The target was an HTH gntR-type domain-containing protein from Sphingomonadales.

Target sequence: MSPGTTMERVYLDLKARILSGTYPPGTRLEAAQLAKSLAASATPVRDALYRLSGERIIESWHQEGFRQPLLNEADLVELYWWTGALLSLALKGRTPRPDLPGGLISLANHQAYPEGLNGLFRTIAIGSSNGELRATIINCVERSMTIRTLEVRVDGSVGDALTAMADDYRFGRWSALRSKITRFHRRRASYAGRVAAEIRRRSEPLDNIRRI

Starting minibinder sequence: GDDDDEEEEARKFEIPKNPLIEIAENILAYLQKLKAAGVGYKDEIEQLIEIAELLISLLNAVTSTDDTKEDILDEAFFFMVIFKAFKNKLEAS

Predicted structure:
Amino acid sequence: MSPGTTMERVYLDLKARILSGTYPPGTRLEAAQLAKSLAASATPVRDALYRLSGERIIESWHQEGFRQPLLNEADLVELYWWTGALLSLALKGRTPRPDLPGGLISLANHQAYPEGLNGLFRTIAIGSSNGELRATIINCVERSMTIRTLEVRVDGSVGDALTAMADDYRFGRWSALRSKITRFHRRRASYAGRVAAEIRRRSEPLDNIRRI
Amino acid sequence: GDDDDEEEEARKFEIPKNPLIEIAENILAYLQKLKAAGVGYKDEIEQLIEIAELLISLLNAVTSTDDTKEDILDEAFFFMVIFKAFKNKLEAS
């Protein structure tokens, strides 16, 4: 297997672990420790960690290496407002691309919260003819994936919100969808402190032995 | 006739290894084993199998000049994330 193929396989596998919540918030990500389970040497794993850090999918702490993100309230408020604004911009005056594969639509239509929300937002991004906007929204969705699972513990109405937004997308009610997306993210920003507390609760039992 | 060019172009651009195709095929094989074993989550497993089969078909058909190529690759990756979340749930139960 060529080095480029191994690097890409390792990057994708590691990224999928991070986004699916395999590692609790703040967990240290060390190339040597990850190499065994990724069936690779430490070099391609370290390269994948640097790439993920450049994408802001993981955190790089000075002289402490790489970690699963540990977002505070301010980080969350900024991410929520930014993501909502980008999604609203992608929907302004748009018609969905007719060449999107049916499988993409099926993912958006068949998943409960949070996977359905992530699928919907990715579908909105893919529908944008602006490649920079598309890539930036997808990055925000990825950086939000583990956060979305914690929002359920703070807000019991997230499933109803997803259903309403998915309906607007299905029937092409773009203005209504933009309003709901903006309101959805403003609501999340209003309780970002509680989401940050949930992040901290998930990190403490696994991380406290190495905090000091 | 004239549609032969599309099929030949698709075959040309499918020659290079794509790690997402191999991953999707491994996921499909795993899900088919779960279905055969009669574990819980029957409807979810069948839905994931349908998505895996569709993504493998799209990945095999996509060409390097296809405007939707990166979108198909991104959705295949997103499917891998969904599968890992499902697998975590299955192992916790």

All structures and effects on binding described here were predicted by computation, not measured.

## Trial 1: Ala85Leu

Ala85, on the binder's third helix, only grazed target Ser20 and Glu115. Replacing it with leucine was predicted to be deleterious, so the starting design remained the template, the base for further mutations. Leucine rested against Ser20, while binder Met80 lost contact with target Leu12. A larger hydrocarbon side chain probably suited these polar neighbors poorly.

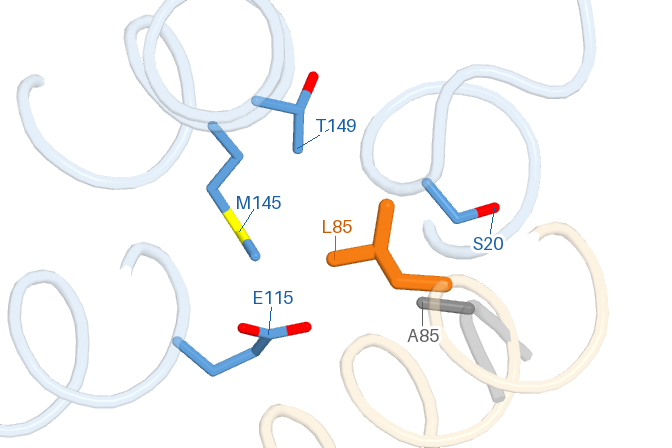
Ala85Leu beside target Ser20 and Glu115, with the old side chain in gray, the new one in orange and target residues in blue. The close-ups each come from a single predicted structure, whose polar contacts are dashed; a bond that most other predictions lack is treated as absent in the text.

## Trial 2: Gln47Tyr

On the binder's second helix, Gln47 lay against target His110 and hydrogen-bonded to it. Tyrosine here was predicted to be deleterious and was not kept. The variant could not be placed reliably on the target, leaving the cause uncertain.

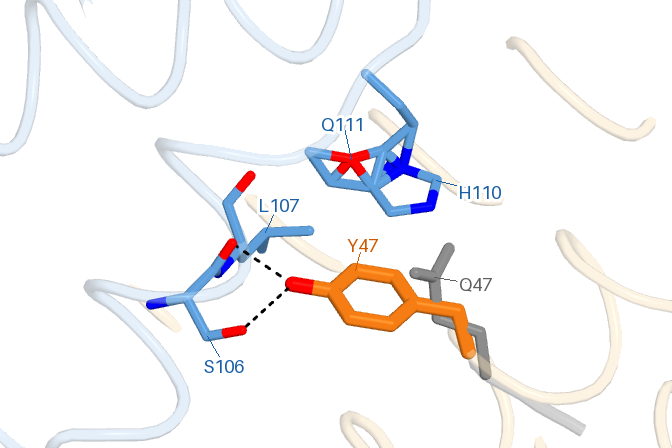
Gln47Tyr near target Leu107, His110 and Gln111.

## Trial 3: Val81Arg

Val81, on the binder's third helix, nestled against target Ala16, Leu19 and Ser20. The mutation to arginine was predicted to be strongly deleterious, and valine stayed. No dependable model of the complex emerged, but a long, charged side chain plausibly fitted badly on this compact, largely nonpolar patch.

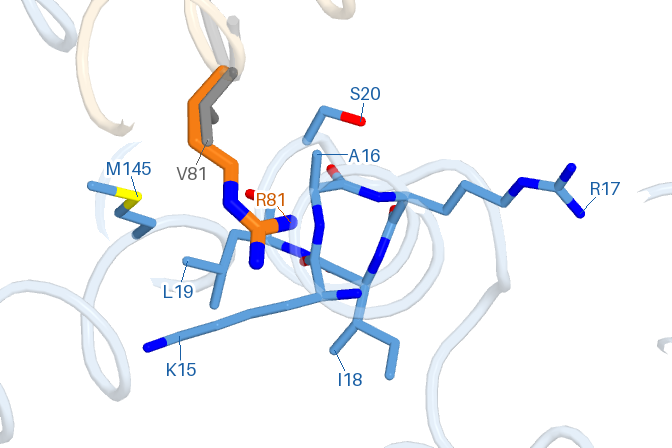
Val81Arg laid onto the earlier design's pose, with target Ala16, Leu19 and Ser20.

## Trial 4: Glu75Ala

Glu75, also on the binder's third helix, touched target Leu104 and formed a salt bridge with target Arg122. Shortening it to alanine was predicted to be strongly beneficial, and this variant became the template.

The binder shifted, bringing Ala75 against target Gly102. Binder Asp74 took over the salt bridge to Arg122 and met target Ile126, while binder Glu70 paired with target Arg134. Binder Leu54 lost contact with target Gly103. A small nonpolar residue may have let the helix settle into a better position, worth more than the original salt bridge.

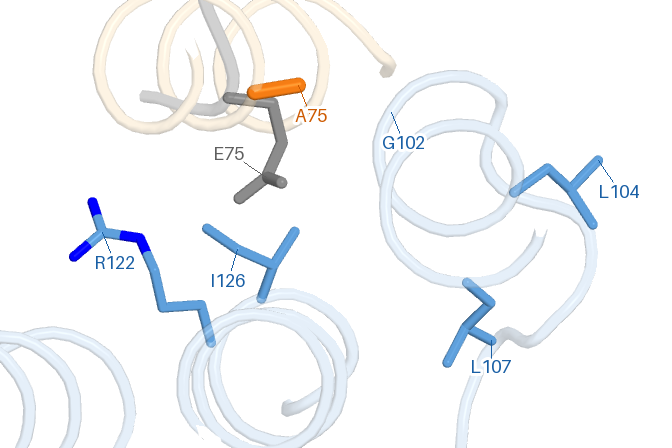
Glu75Ala with target Gly102, Leu104, Arg122 and Ile126.

## Trial 5: Phe78Glu

The ring of Phe78, midway along the binder's third helix, contacted target Asn118, Gly119, Arg122 and Met145. Glutamate in its place was predicted to be strongly deleterious, leaving the template unchanged. The variant's placement was uncertain. Losing a broad aromatic surface and partly burying a charge were likely costs, even with Arg122 nearby.

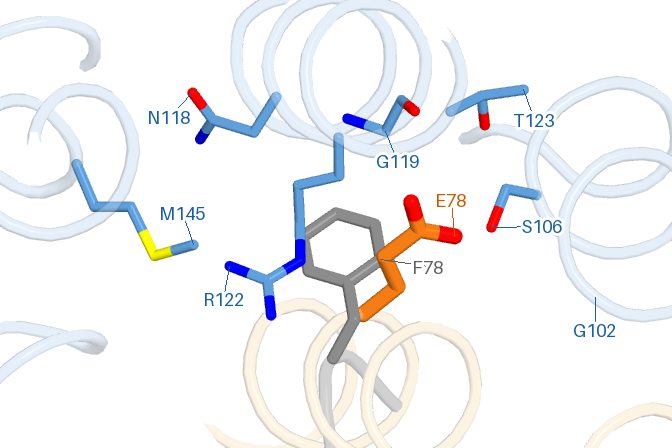
Phe78Glu laid onto the earlier design's pose, near target Asn118, Gly119, Arg122 and Met145.

## Trial 6: Ile82Thr

One helical turn further on, binder Ile82 leaned against target Glu115. The change to threonine was predicted to be strongly deleterious and was dropped. Threonine still reached Glu115, and binder Val81 gained contact with target Met145. However, the salt bridges of binder Glu70 and Asp74 disappeared, as did the contact between binder Pro19 and target Glu8. Isoleucine's nonpolar bulk may have helped seat the whole binder.

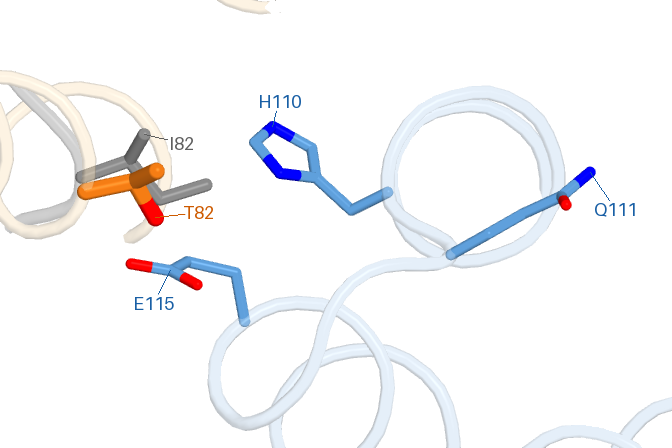
Ile82Thr beside target His110, Gln111 and Glu115.

## Trial 7: Asp71Leu

Asp71, early in the binder's third helix, touched target Leu100, Gly102 and Ile126 and hydrogen-bonded to the backbone of target Gly102 and Gly103. Leucine was predicted to be strongly deleterious, so aspartate was retained. The new side chain lay against target Leu100, Pro101 and Ile126 but could not form hydrogen bonds. Nonpolar contact apparently could not replace a polar anchor to exposed backbone.

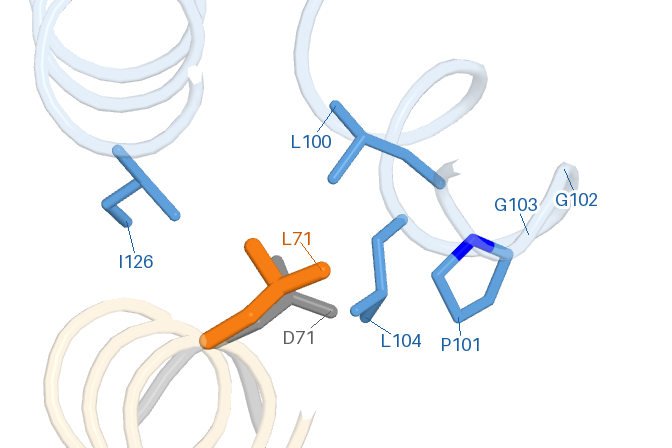
Asp71Leu with target Leu100 through Leu104 and Ile126.

## Trial 8: Leu20Val

From the binder's first helix, Leu20 reached target Leu12. Exchanging it for valine was predicted to be deleterious, and the template stood. Valine only brushed Leu12, and binder Pro19 lost contact with target Glu8. Although still hydrophobic, the side chain was probably too short to span the gap.

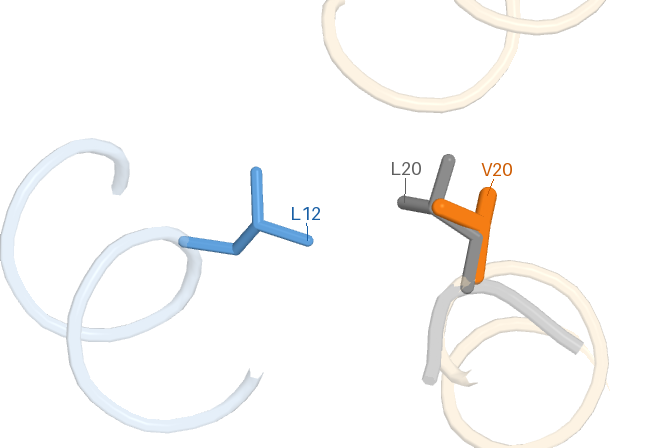
Leu20Val opposite target Leu12.

## Trial 9: Ala75Ser

Binder Ala75 sat against target Gly102. Serine, which adds just a hydroxyl group, was predicted to be strongly deleterious and was not adopted. It held no stable contact with the target, although binder Leu58 now touched target Pro101. Together with the glutamate result, this suggested that the position favored a residue both small and nonpolar, perhaps because polar groups are costly to pull away from water.

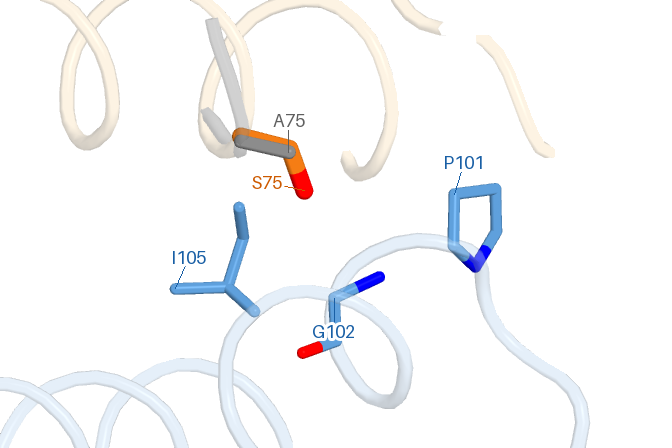
Ala75Ser near target Pro101, Gly102 and Ile105.

## Trial 10: Pro16Thr

Pro16, in the binder's first helix, had no lasting contact with the target. The mutation to threonine was predicted to be beneficial and joined Glu75Ala in the template. Thr16 formed a hydrogen bond with target Glu8. Unlike proline, threonine can donate such a bond to a carboxylate, which probably explained the gain.

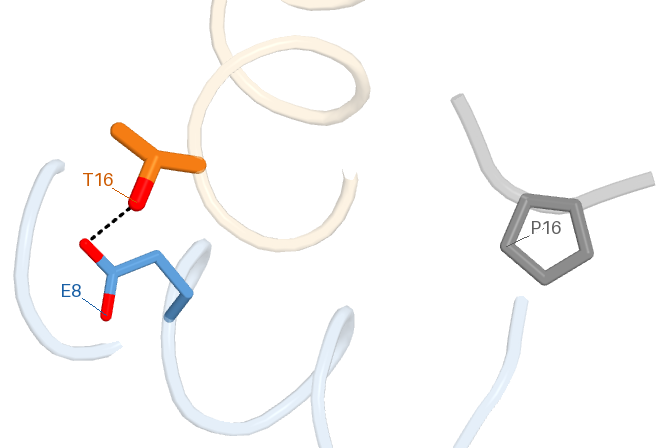
Pro16Thr beside target Glu8, with the old binder laid onto the new pose.

## Trial 11: Ile51Tyr

In this template, Ile51 on the binder's second helix touched target Asn109. Tyrosine was predicted to be deleterious, and isoleucine remained. The ring met target Leu107 and binder Leu54 regained contact with target Gly103, but binder Asn88 lost its hydrogen bond to target Thr22. The extra bulk may have tilted the binder at the expense of a distant interaction.

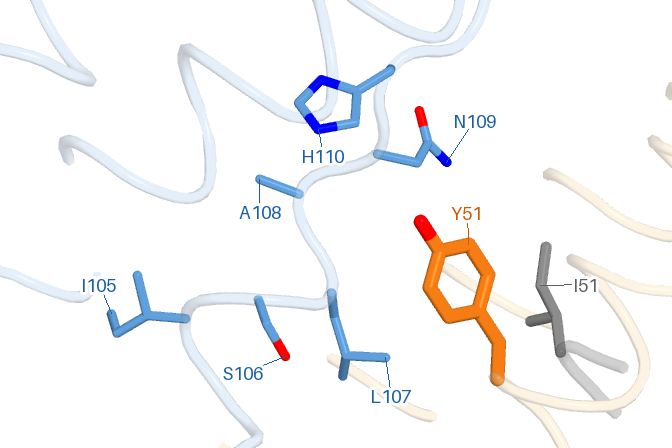
Ile51Tyr alongside target Leu107 and Asn109.

## Trial 12: Asp74Thr

Asp74, on the binder's third helix, rested on target Ile126. Substituting threonine was predicted to be deleterious, so it was not carried forward. Threonine contacted target Arg122 and Ile138 instead, and binder Phe78 traded target Gly119 for Ile138 and Glu142. Removing a negative charge near Arg122 may have mattered, although the salt bridge seen in trial 4 was absent from this template's model.

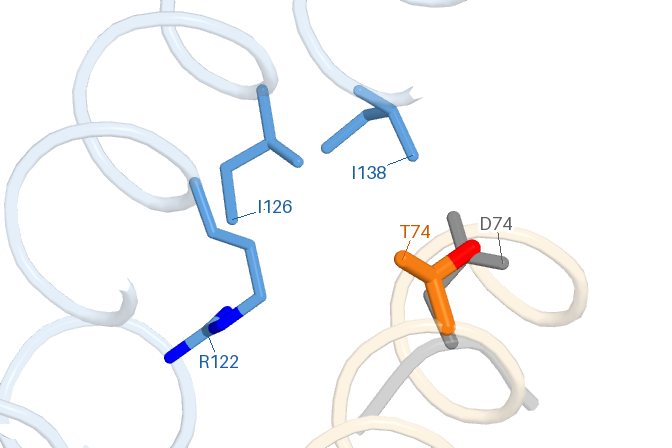
Asp74Thr among target Arg122, Ile126 and Ile138.

## Trial 13: Pro19Ala/Lys84Tyr/Ala85Lys

In the binder's first helix, Pro19 touched target Thr5, Glu8 and Arg9. In its third, Lys84 formed a salt bridge with target Asp13 and lay against target Ala16 and the like-charged Arg17, while Ala85 skimmed target Ser20. Together, the three mutations were predicted to be beneficial, and all entered the template.

Ala19 kept contact with Glu8 and Arg9, and binder Glu22 gained a salt bridge to Arg9. Tyr84 hydrogen-bonded to Asp13 and Arg17. Lys85 rested on Ser20, formed a salt bridge with target Glu115 and hydrogen-bonded to target Thr149. Binder Asp71 and Phe78 lost some nonpolar contacts. Relief of charge repulsion, new polar pairings and a more regular first helix could all have contributed, but none of these mutations was tested alone.

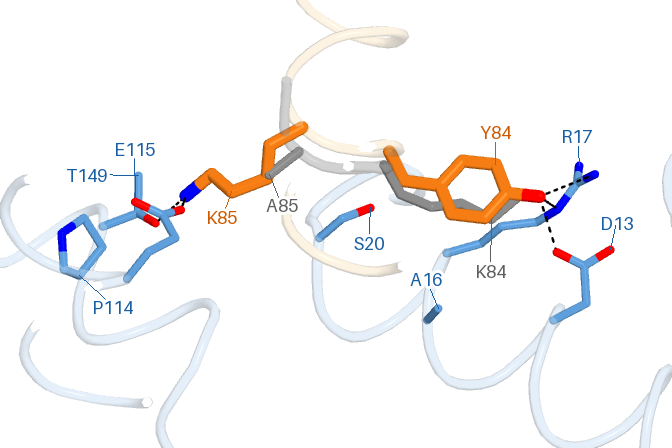
Lys84Tyr/Ala85Lys with target Asp13, Arg17, Ser20, Glu115 and Thr149.

## Trial 14: Glu70Asp

Glu70, near the start of the binder's third helix, formed a salt bridge with target Arg134. The shorter aspartate was predicted to be neutral, and the template kept glutamate. Asp70 lost the bridge and made only glancing contact with target Ile126, suggesting that this ion pair contributed little.

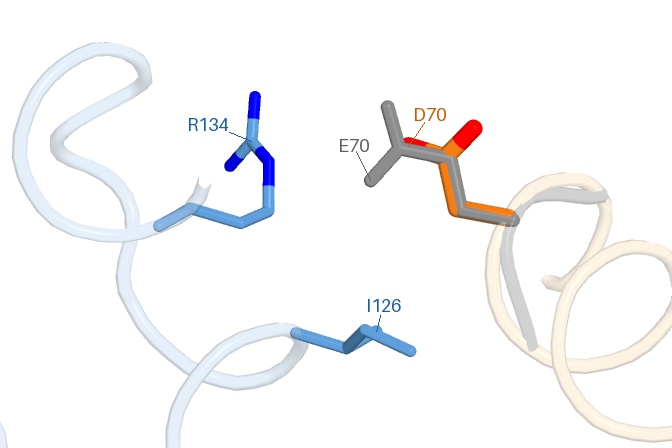
Glu70Asp near target Ile126 and Arg134.

## Trial 15: Val81Trp

Binder Val81 now sat among target Ala16, Leu19, Ser20 and Met145. Enlarging it to tryptophan was predicted to be deleterious, so the template did not change. Tryptophan hydrogen-bonded to the Leu19 backbone and reached target Glu115 and Asn118, but left Ala16. Binder Asp71 also lost its hydrogen bonds to the backbone of target Gly103 and Leu104. Like arginine, tryptophan was probably too large to let the helix lie close.

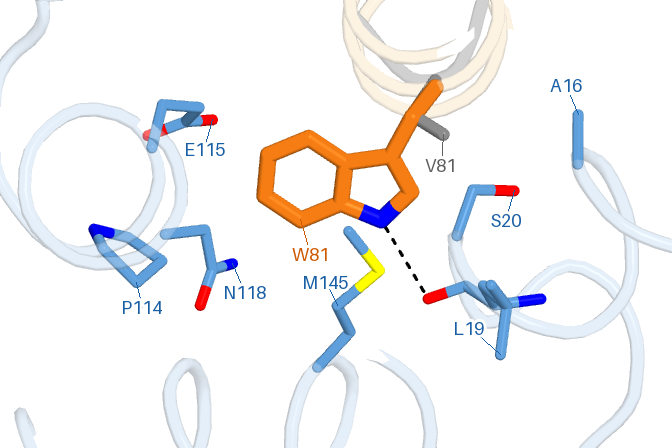
Val81Trp among target Ala16, Leu19, Ser20, Glu115 and Met145.

## The resulting design

The best design carried Pro16Thr/Pro19Ala/Glu75Ala/Lys84Tyr/Ala85Lys. Relative to the start, this combination was predicted to be strongly beneficial, and its interface was modeled with confidence.

Final sequence: GDDDDEEEEARKFEITKNALIEIAENILAYLQKLKAAGVGYKDEIEQLIEIAELLISLLNAVTSTDDTKEDILDAAFFFMVIFYKFKNKLEAS

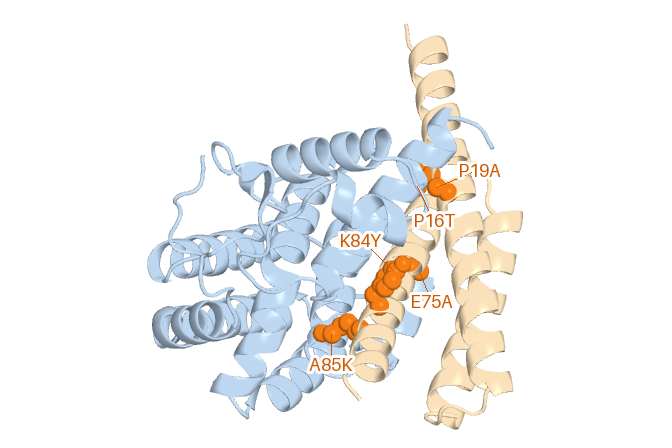
The final complex, with the target in pale blue, the binder in pale orange and side chains that differ from the start as orange spheres.

The predictions favored an interface carried mainly by the binder's third helix. At its nonpolar center, Phe77, Met80 and a compact Val81 covered the target patch around Leu12, Ala16 and Leu19. A small Ala75, an aromatic Phe78 and an aliphatic Ile82 faced the region around target Leu104 and Leu107.

Around this center, the models favored polar side chains with matching partners: binder Asp71 at the target backbone of Gly103 and Leu104, and binder Asp74 near target Arg122. Binder Tyr84 and Lys85 complemented target Asp13, Arg17 and Glu115, though they were tested only together with Ala19. On the binder's first helix, the preferences were a hydrogen-bond donor at 16 for target Glu8 and leucine's reach at 20 for target Leu12.

In the binder, the predictions argued against polar replacements at 75, 78 and 82, large residues at 81, tyrosine at 47 or 51, leucine at 85, and giving up the aspartates at 71 and 74.